# Editing a nanobody against RecX

Target, the regulatory protein RecX from Pseudomonadota: MSQAPSLRARALRYLARREHTRAELENKLSGQTEDESELAAVLDDLARSGFLSDQRALENMINAHRGKRGAARIVHNLRNKGVGEELITAALPGLKAGETDAARNVWQRKFGALPHNASERARQMRFLQNRGFDFETIRIVLRDAEAKR

Starting nanobody: QVQLQESGGGLVQAGGSLRLSCAASGGDTNFFAMAWFRQAPGKAREFAAGILVGEGVTDYEDSVKGRFTISRDNAKNTMYLQMNSLKPEDTAVYYCAATNDPNKHVLRYESNYDYWGKGTQVTVSS

Predicted complex (target, then binder):
Amino acid sequence: MSQAPSLRARALRYLARREHTRAELENKLSGQTEDESELAAVLDDLARSGFLSDQRALENMINAHRGKRGAARIVHNLRNKGVGEELITAALPGLKAGETDAARNVWQRKFGALPHNASERARQMRFLQNRGFDFETIRIVLRDAEAKR
Amino acid sequence: QVQLQESGGGLVQAGGSLRLSCAASGGDTNFFAMAWFRQAPGKAREFAAGILVGEGVTDYEDSVKGRFTISRDNAKNTMYLQMNSLKPEDTAVYYCAATNDPNKHVLRYESNYDYWGKGTQVTVSS
């Protein structure tokens, strides 16, 4: 009876592998306890101790998507992980500042050539939109590529 | 001035076992996390195993999971790596690493560790 790992030990096992948001840990651990107050107290203690930080989890997720996804996709993922809007808002300037360069690099790697017709242009734009780049960013990337010809 | 010293490396036949030790001395040795990294010839240094000191929570690289066991003797201020069922692919220099910073609790991140040993050679012959 005394051999089961504590709720704290189980939370630390997740945190030892990567940063997590509080909401992520709540979701992973809620099915393993019927005592929501105990879970909340454990997570509060881990936050106080420095093991749990939504800010570090946010930074880690942004770094993982750097150069690969547009700001809209990154913000969507952050919200799904339960990151608060104040933290997301504080991160937006950095996300936006790198978005055009990321879109240009993704475009160059996937296509590398200007579209020959309207159908191909729509296809290229849809690909970048699916990666989370906004319409204005995509327009700039294609316009800049045309100007360099 | 924290110093980490590895020992227990050597030559062993495939299928054999070794136990590495990492003794800590000097400075503040109240670590929050410790780990073993390894560097095979011509390759980048890679995480092998790690431990959160206070709670004893561990993590392992997939290729060593089930074969390697990390542990710590708090009284002796020494960390161990028990390596069983050794393969030629385990041939590497093994480094002990540690940090005092509780914000650096992700065991796999090489950049989290402030203190490093000089390494001990492990060679597994086929």

The site on RecX comprises helical residues R8, A9, L12, R13, L15, A16, R17, S49, R56 and N60, and loop residues R18, E19, G50 and F51. Numbering runs sequentially along each chain and follows no antibody scheme.

Every structure and binding effect described here is computed, not measured. Each round makes one edit to the nanobody and compares it with the parent sequence, the best design up to that point.

## Round 1: V106N

Is V106N predicted to improve binding, or is it a liability?

Result: It is a major predicted liability. In CDR3, V106 rests against the target's R18 and E19. With asparagine, the complex cannot be modelled with confidence, so the new contacts are unknown. A polar amide may be a poor partner for the hydrocarbon stems of those charged residues.

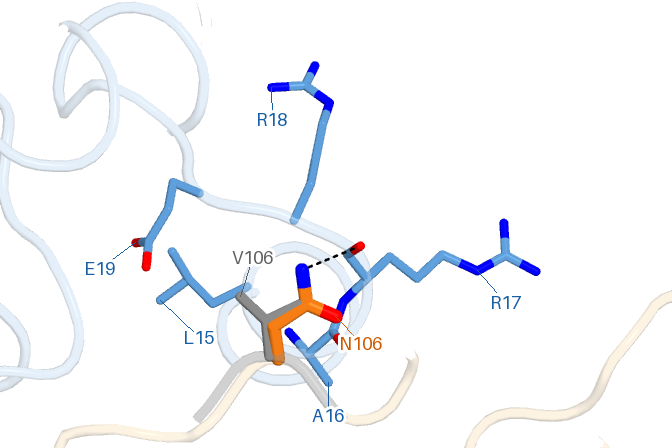
V106N beside target residues L15 to E19, with the old side chain gray, the new one orange and the target's residues blue. Dashes in these pictures mark polar contacts in a single prediction; some don't hold up in repeat predictions, and the text doesn't count them.

## Round 2: L107I

Claim: the L107I variant is predicted to bind better than the parent sequence. Agree or disagree?

Result: Disagree; it is predicted to bind worse. Both residues at this CDR3 position pack against the target's A16 and form a backbone-to-backbone hydrogen bond with it. Elsewhere, binder R108 gains contact with target R17, while binder L52 loses target L12. Isoleucine branches closer to the backbone, which may disturb the neighboring fit.

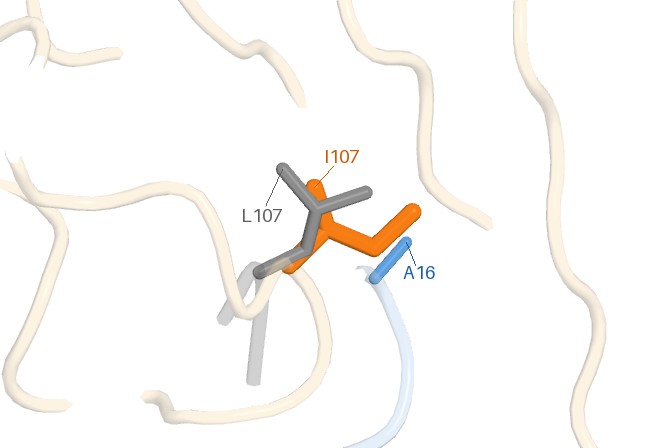
L107I next to the target's A16.

## Round 3: Y109D

With Y109D in the binder, would the modelled complex be more or less stable?

Result: About equally stable. Y109, in CDR3, hydrogen-bonds to the target's N60, whereas the shorter aspartate makes no lasting contact. That bond appears dispensable.

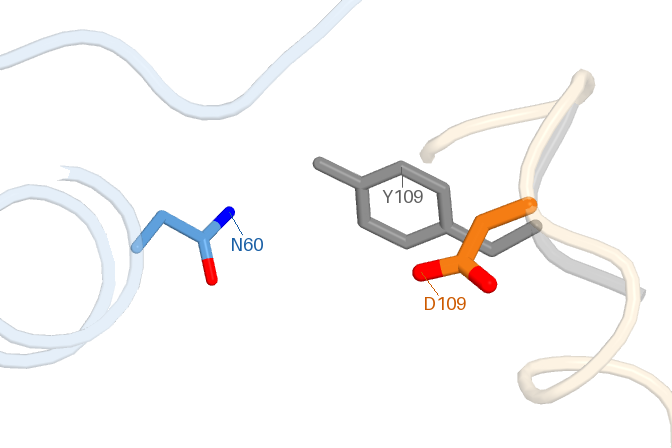
Y109D with the target's N60.

## Round 4: L52W

Would L52W hurt the binder's predicted grip on the target?

Result: Yes, it would weaken it sharply. L52, in CDR2, sits against a hydrophobic patch formed by the target's L12, A16 and F51. The tryptophan variant has no reliable modelled arrangement. Its large ring system is plausibly too bulky for the space.

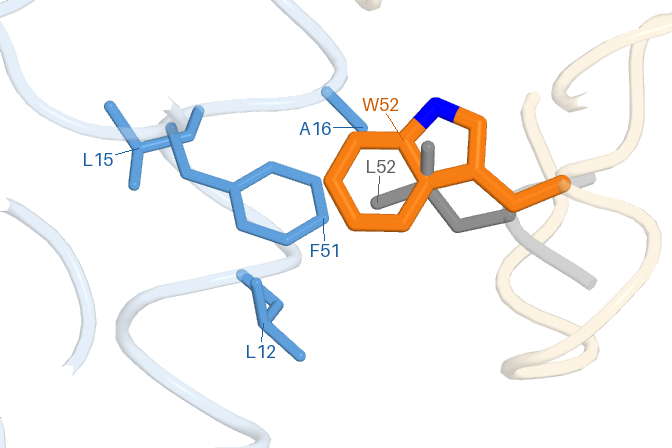
L52W among the target's L12, L15, A16 and F51.

## Round 5: G54K

Is the G54K version expected to be a better binder than the parent sequence?

Result: Yes, it is predicted to bind better. Neither glycine nor lysine at this CDR2 position holds a steady contact with RecX, so the contacts do not explain the gain. G54K is carried forward into the parent sequence.

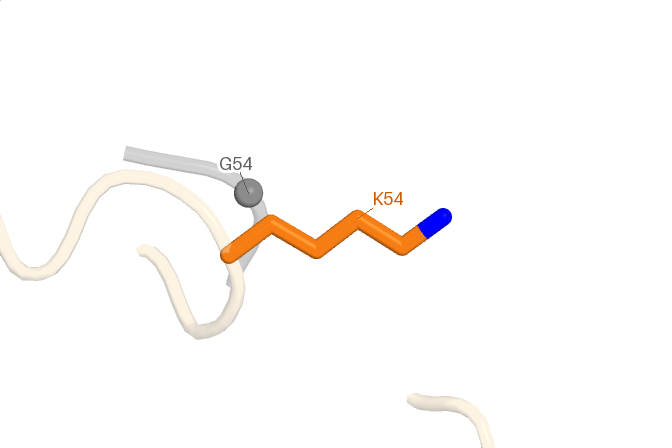
G54K, with no target residue close enough to be drawn.

## Round 6: L52V

Which better describes the prediction for L52V: a stronger binder than the parent sequence, or a weaker one?

Result: A much weaker one. In the current parent, L52 only grazes the target's A16 and F51, and valine keeps just the light touch on A16. That is a small change for so large an effect. Together with tryptophan, it suggests that this position needs leucine's particular size and shape.

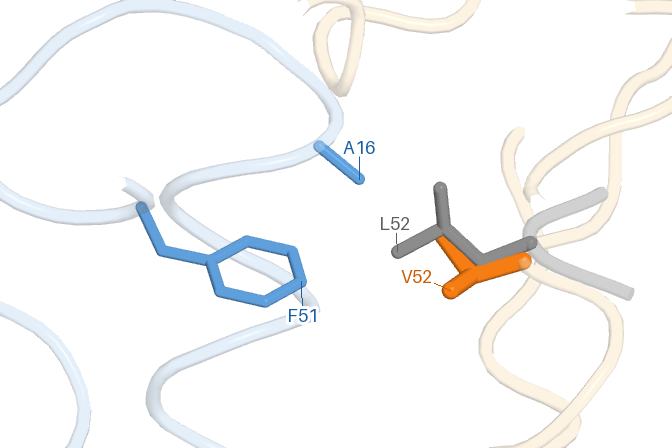
L52V near the target's A16 and F51.

## Round 7: N103H

Does N103H improve computed binding, or is it a liability?

Result: Neither; it is neutral. N103, in CDR3, brushes the target's S49 and G50 in this parent, and histidine has no persistent contact. There seems to be little here to lose.

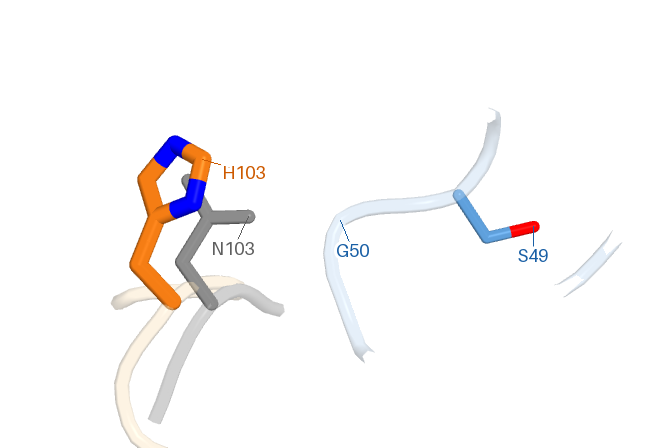
N103H near the target's S49 and G50.

## Round 8: Y109D

Claim: Y109D, now on a parent carrying G54K, is predicted to bind better. Agree or disagree?

Result: Disagree; predicted binding is about equal. Aspartate again gives up tyrosine's hydrogen bond to the target's N60 and forms nothing steady in its place, at no evident cost.

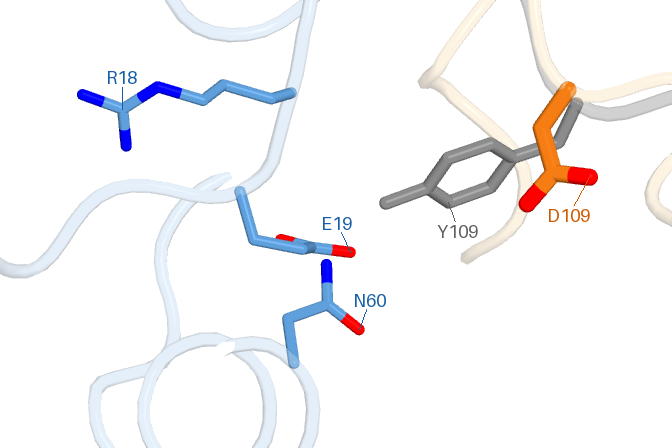
Y109D with the target's R18, E19 and N60.

## Round 9: N103L

If N103L went into the binder, would the complex be predicted to be more or less stable?

Result: About equally stable. Leucine packs against the target's G50, where asparagine only skims S49 and G50. Binder K65 also no longer lies close to the like-charged target R17. Both changes look favorable, yet they bring no clear gain.

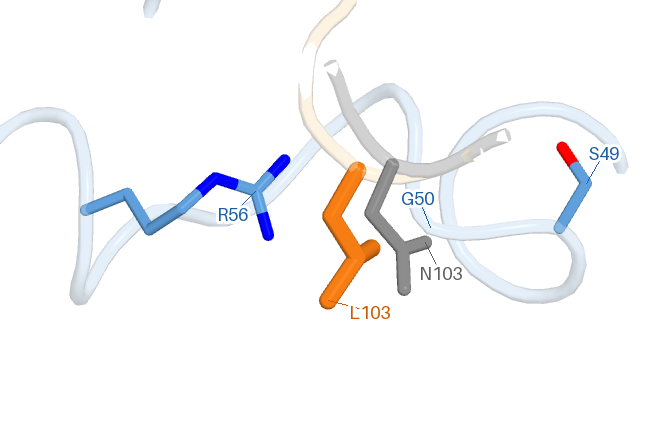
N103L beside the target's S49, G50 and R56.

## Round 10: V106T

Would V106T loosen the binder's modelled hold on RecX?

Result: Yes, it is predicted to weaken binding. Valine's packing on the target's R18 and E19 gives way to faint contacts along L15 to E19, and binder H105 loses its hydrogen bond to target E19. Threonine has nearly valine's shape but swaps a methyl for a hydroxyl. As with asparagine, polarity seems to be the problem.

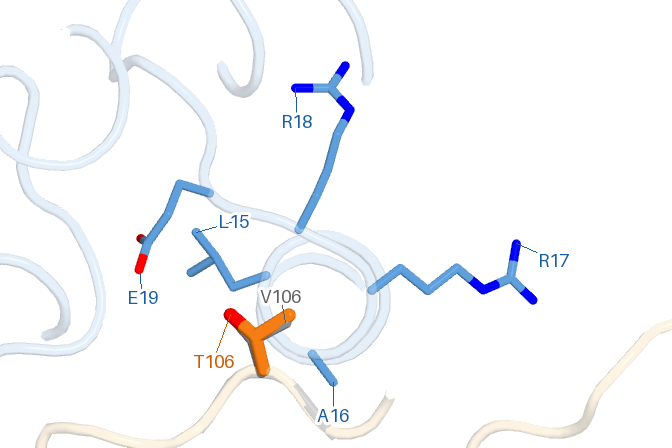
V106T along the target's L15 to E19.

## Round 11: Y109R

Do the predictions make the Y109R version a better binder than the parent sequence?

Result: No, they are on par. Arginine hydrogen-bonds to the target's N60, just as tyrosine does. This position now appears to tolerate either charge.

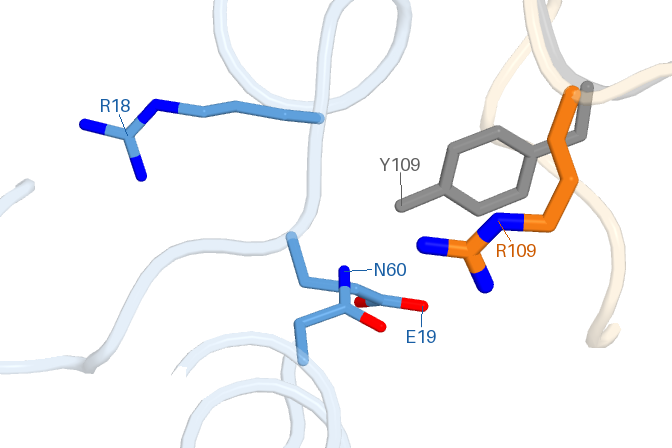
Y109R with the target's R18, E19 and N60.

## Round 12: F32V

Is the F32V variant predicted to be a stronger binder than the parent sequence, or a weaker one?

Result: A stronger binder. In CDR1, both phenylalanine and valine pack against the target's F51. With valine, binder L52 also packs on F51, and binder N103 regains the hydrogen bond and packing with target R56 that it has in the starting design. The smaller side chain may let the neighboring loops settle closer. F32V joins G54K in the parent sequence.

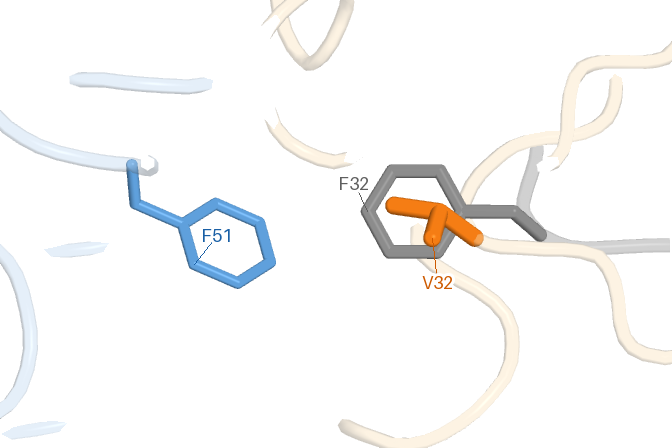
F32V against the target's F51.

## Round 13: N103T

Should N103T improve predicted binding, or be a liability?

Result: It improves predicted binding. Asparagine in this parent hydrogen-bonds to the target's R56 and lies against it. Threonine gives up the bond but packs on both G50 and R56. A compact, branched side chain may fit better than the larger histidine and leucine, although those were tried before F32V. N103T is carried forward.

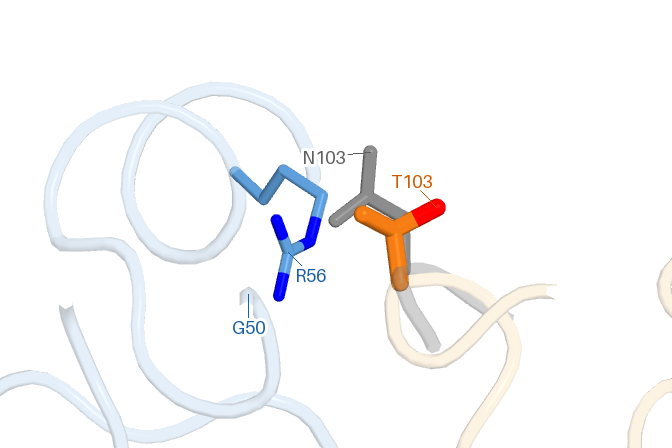
N103T beside the target's G50 and R56.

## Round 14: P102A

Claim: P102A is expected to bind better than the parent sequence. Agree or disagree?

Result: Disagree; it is expected to bind about equally well. Proline and alanine at this CDR3 position both rest on the target's F51. A small nonpolar side chain seems sufficient, even without proline's rigidity.

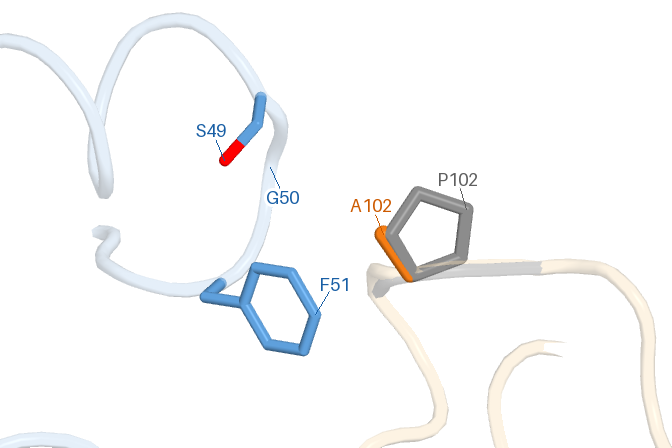
P102A near the target's S49, G50 and F51.

## Round 15: Y109F

Would Y109F make the computed complex more or less stable?

Result: About equally stable. Y109 now makes only glancing contact with the target's N60, and phenylalanine, lacking the hydroxyl, has no steady partner. This fits the earlier signs that position 109 contributes little.

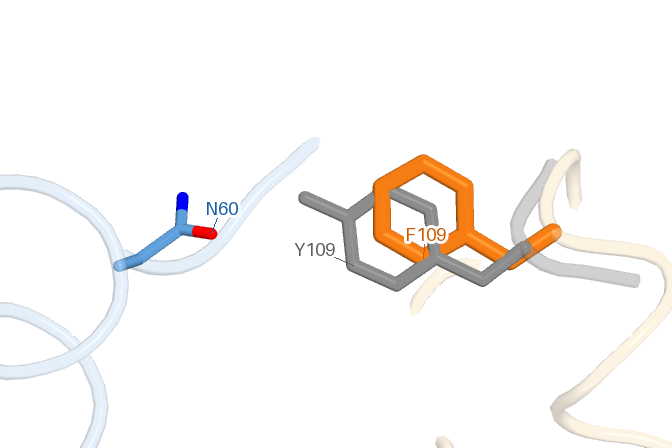
Y109F with the target's N60.

## Round 16: H105M

Would H105M hurt the binder's predicted grip?

Result: Yes, it is predicted to weaken binding. H105, in CDR3, hydrogen-bonds to the backbone of the target's L15 and F51, as well as to E19 and R56, while packing on L15, E19 and F51. Methionine packs against the target's L12, L15, A16 and F51 but makes none of those bonds. Hydrophobic contact apparently cannot replace a ring that both donates and accepts hydrogen bonds.

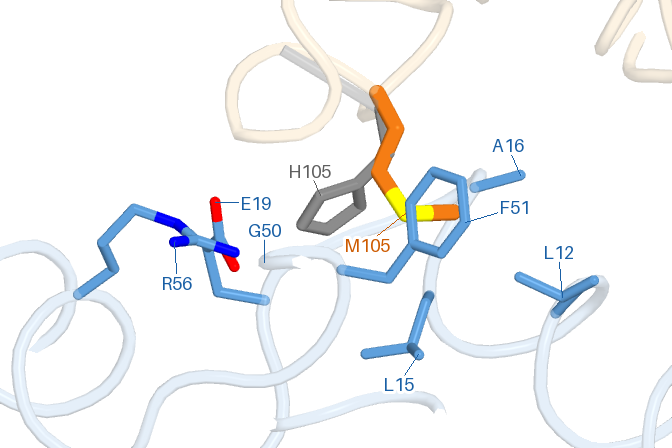
H105M among the target's L12, L15, A16, E19, G50, F51 and R56.

## Round 17: V106W

Is the V106W version modelled as a better binder than the parent sequence?

Result: No, it is predicted to be far poorer. Valine in this parent lies against the target's R17 and R18, while tryptophan reaches R18, E19 and N60. Binder V57 gains contact with target A9, but binder T103 loses target G50. The bulky ring probably shifts the interface, suggesting that position 106 needs to be small as well as nonpolar.

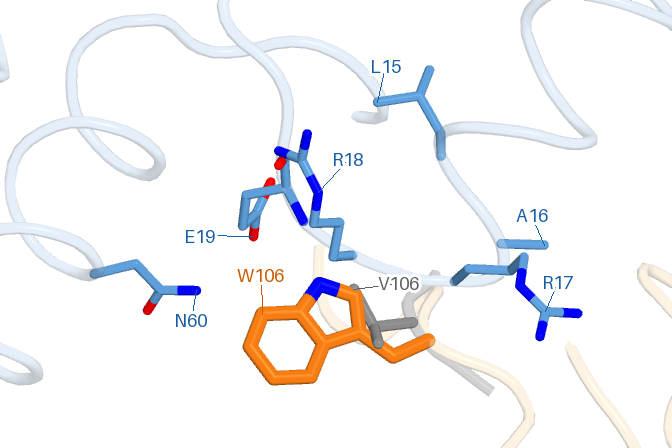
V106W with the target's L15 to E19 and N60.

## Round 18: D59F

Which fits the prediction for D59F: a stronger binder than the parent sequence, or a weaker one?

Result: Neither; predicted binding is equivalent. D59, in CDR2, packs on the target's R17 and forms a salt bridge with it. Phenylalanine keeps only the packing. Binder R108 gains a hydrogen bond to the backbone of R17, while binder V106 loses contact with R17. These changes may roughly cancel.

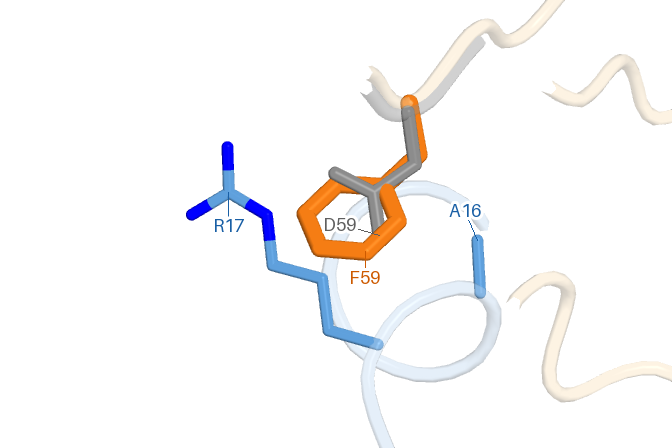
D59F beside the target's A16 and R17.

## The best design

The best design carries F32V, G54K and N103T. It is predicted to bind far better than the starting nanobody, and its modelled interface is moderately confident.

Final sequence: QVQLQESGGGLVQAGGSLRLSCAASGGDTNFVAMAWFRQAPGKAREFAAGILVKEGVTDYEDSVKGRFTISRDNAKNTMYLQMNSLKPEDTAVYYCAATNDPTKHVLRYESNYDYWGKGTQVTVSS

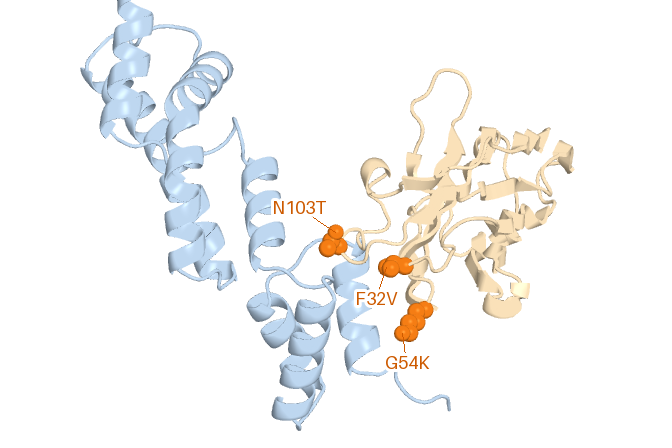
The whole final complex, with the target pale blue, the binder pale orange and the side chains that differ from the start as orange spheres.

## What RecX wants from a binder

The predictions favor a closely fitted CDR3. They prefer histidine at 105 for its hydrogen bonds, small nonpolar valine at 106 against target R17 and R18, and leucine at 107, whose backbone pairs with target A16. Compact threonine at 103 suits target G50 and R56.

Around the target's hydrophobic L12, A16 and F51, they favor leucine at binder position 52, valine over phenylalanine at 32, and a small nonpolar residue at 102. Lysine at 54 helps for reasons the contacts do not reveal. Binder E55 forms a salt bridge with target R8, and binder V57 packs on target L12 and R13, but neither is tested by an edit.

Position 109 tolerates every replacement tried, and 59 can trade its salt bridge for an aromatic contact. The predictions argue against polar or bulky residues at 106, resizing L52, isoleucine at 107, and exchanging the hydrogen bonds of H105 for hydrophobic packing alone.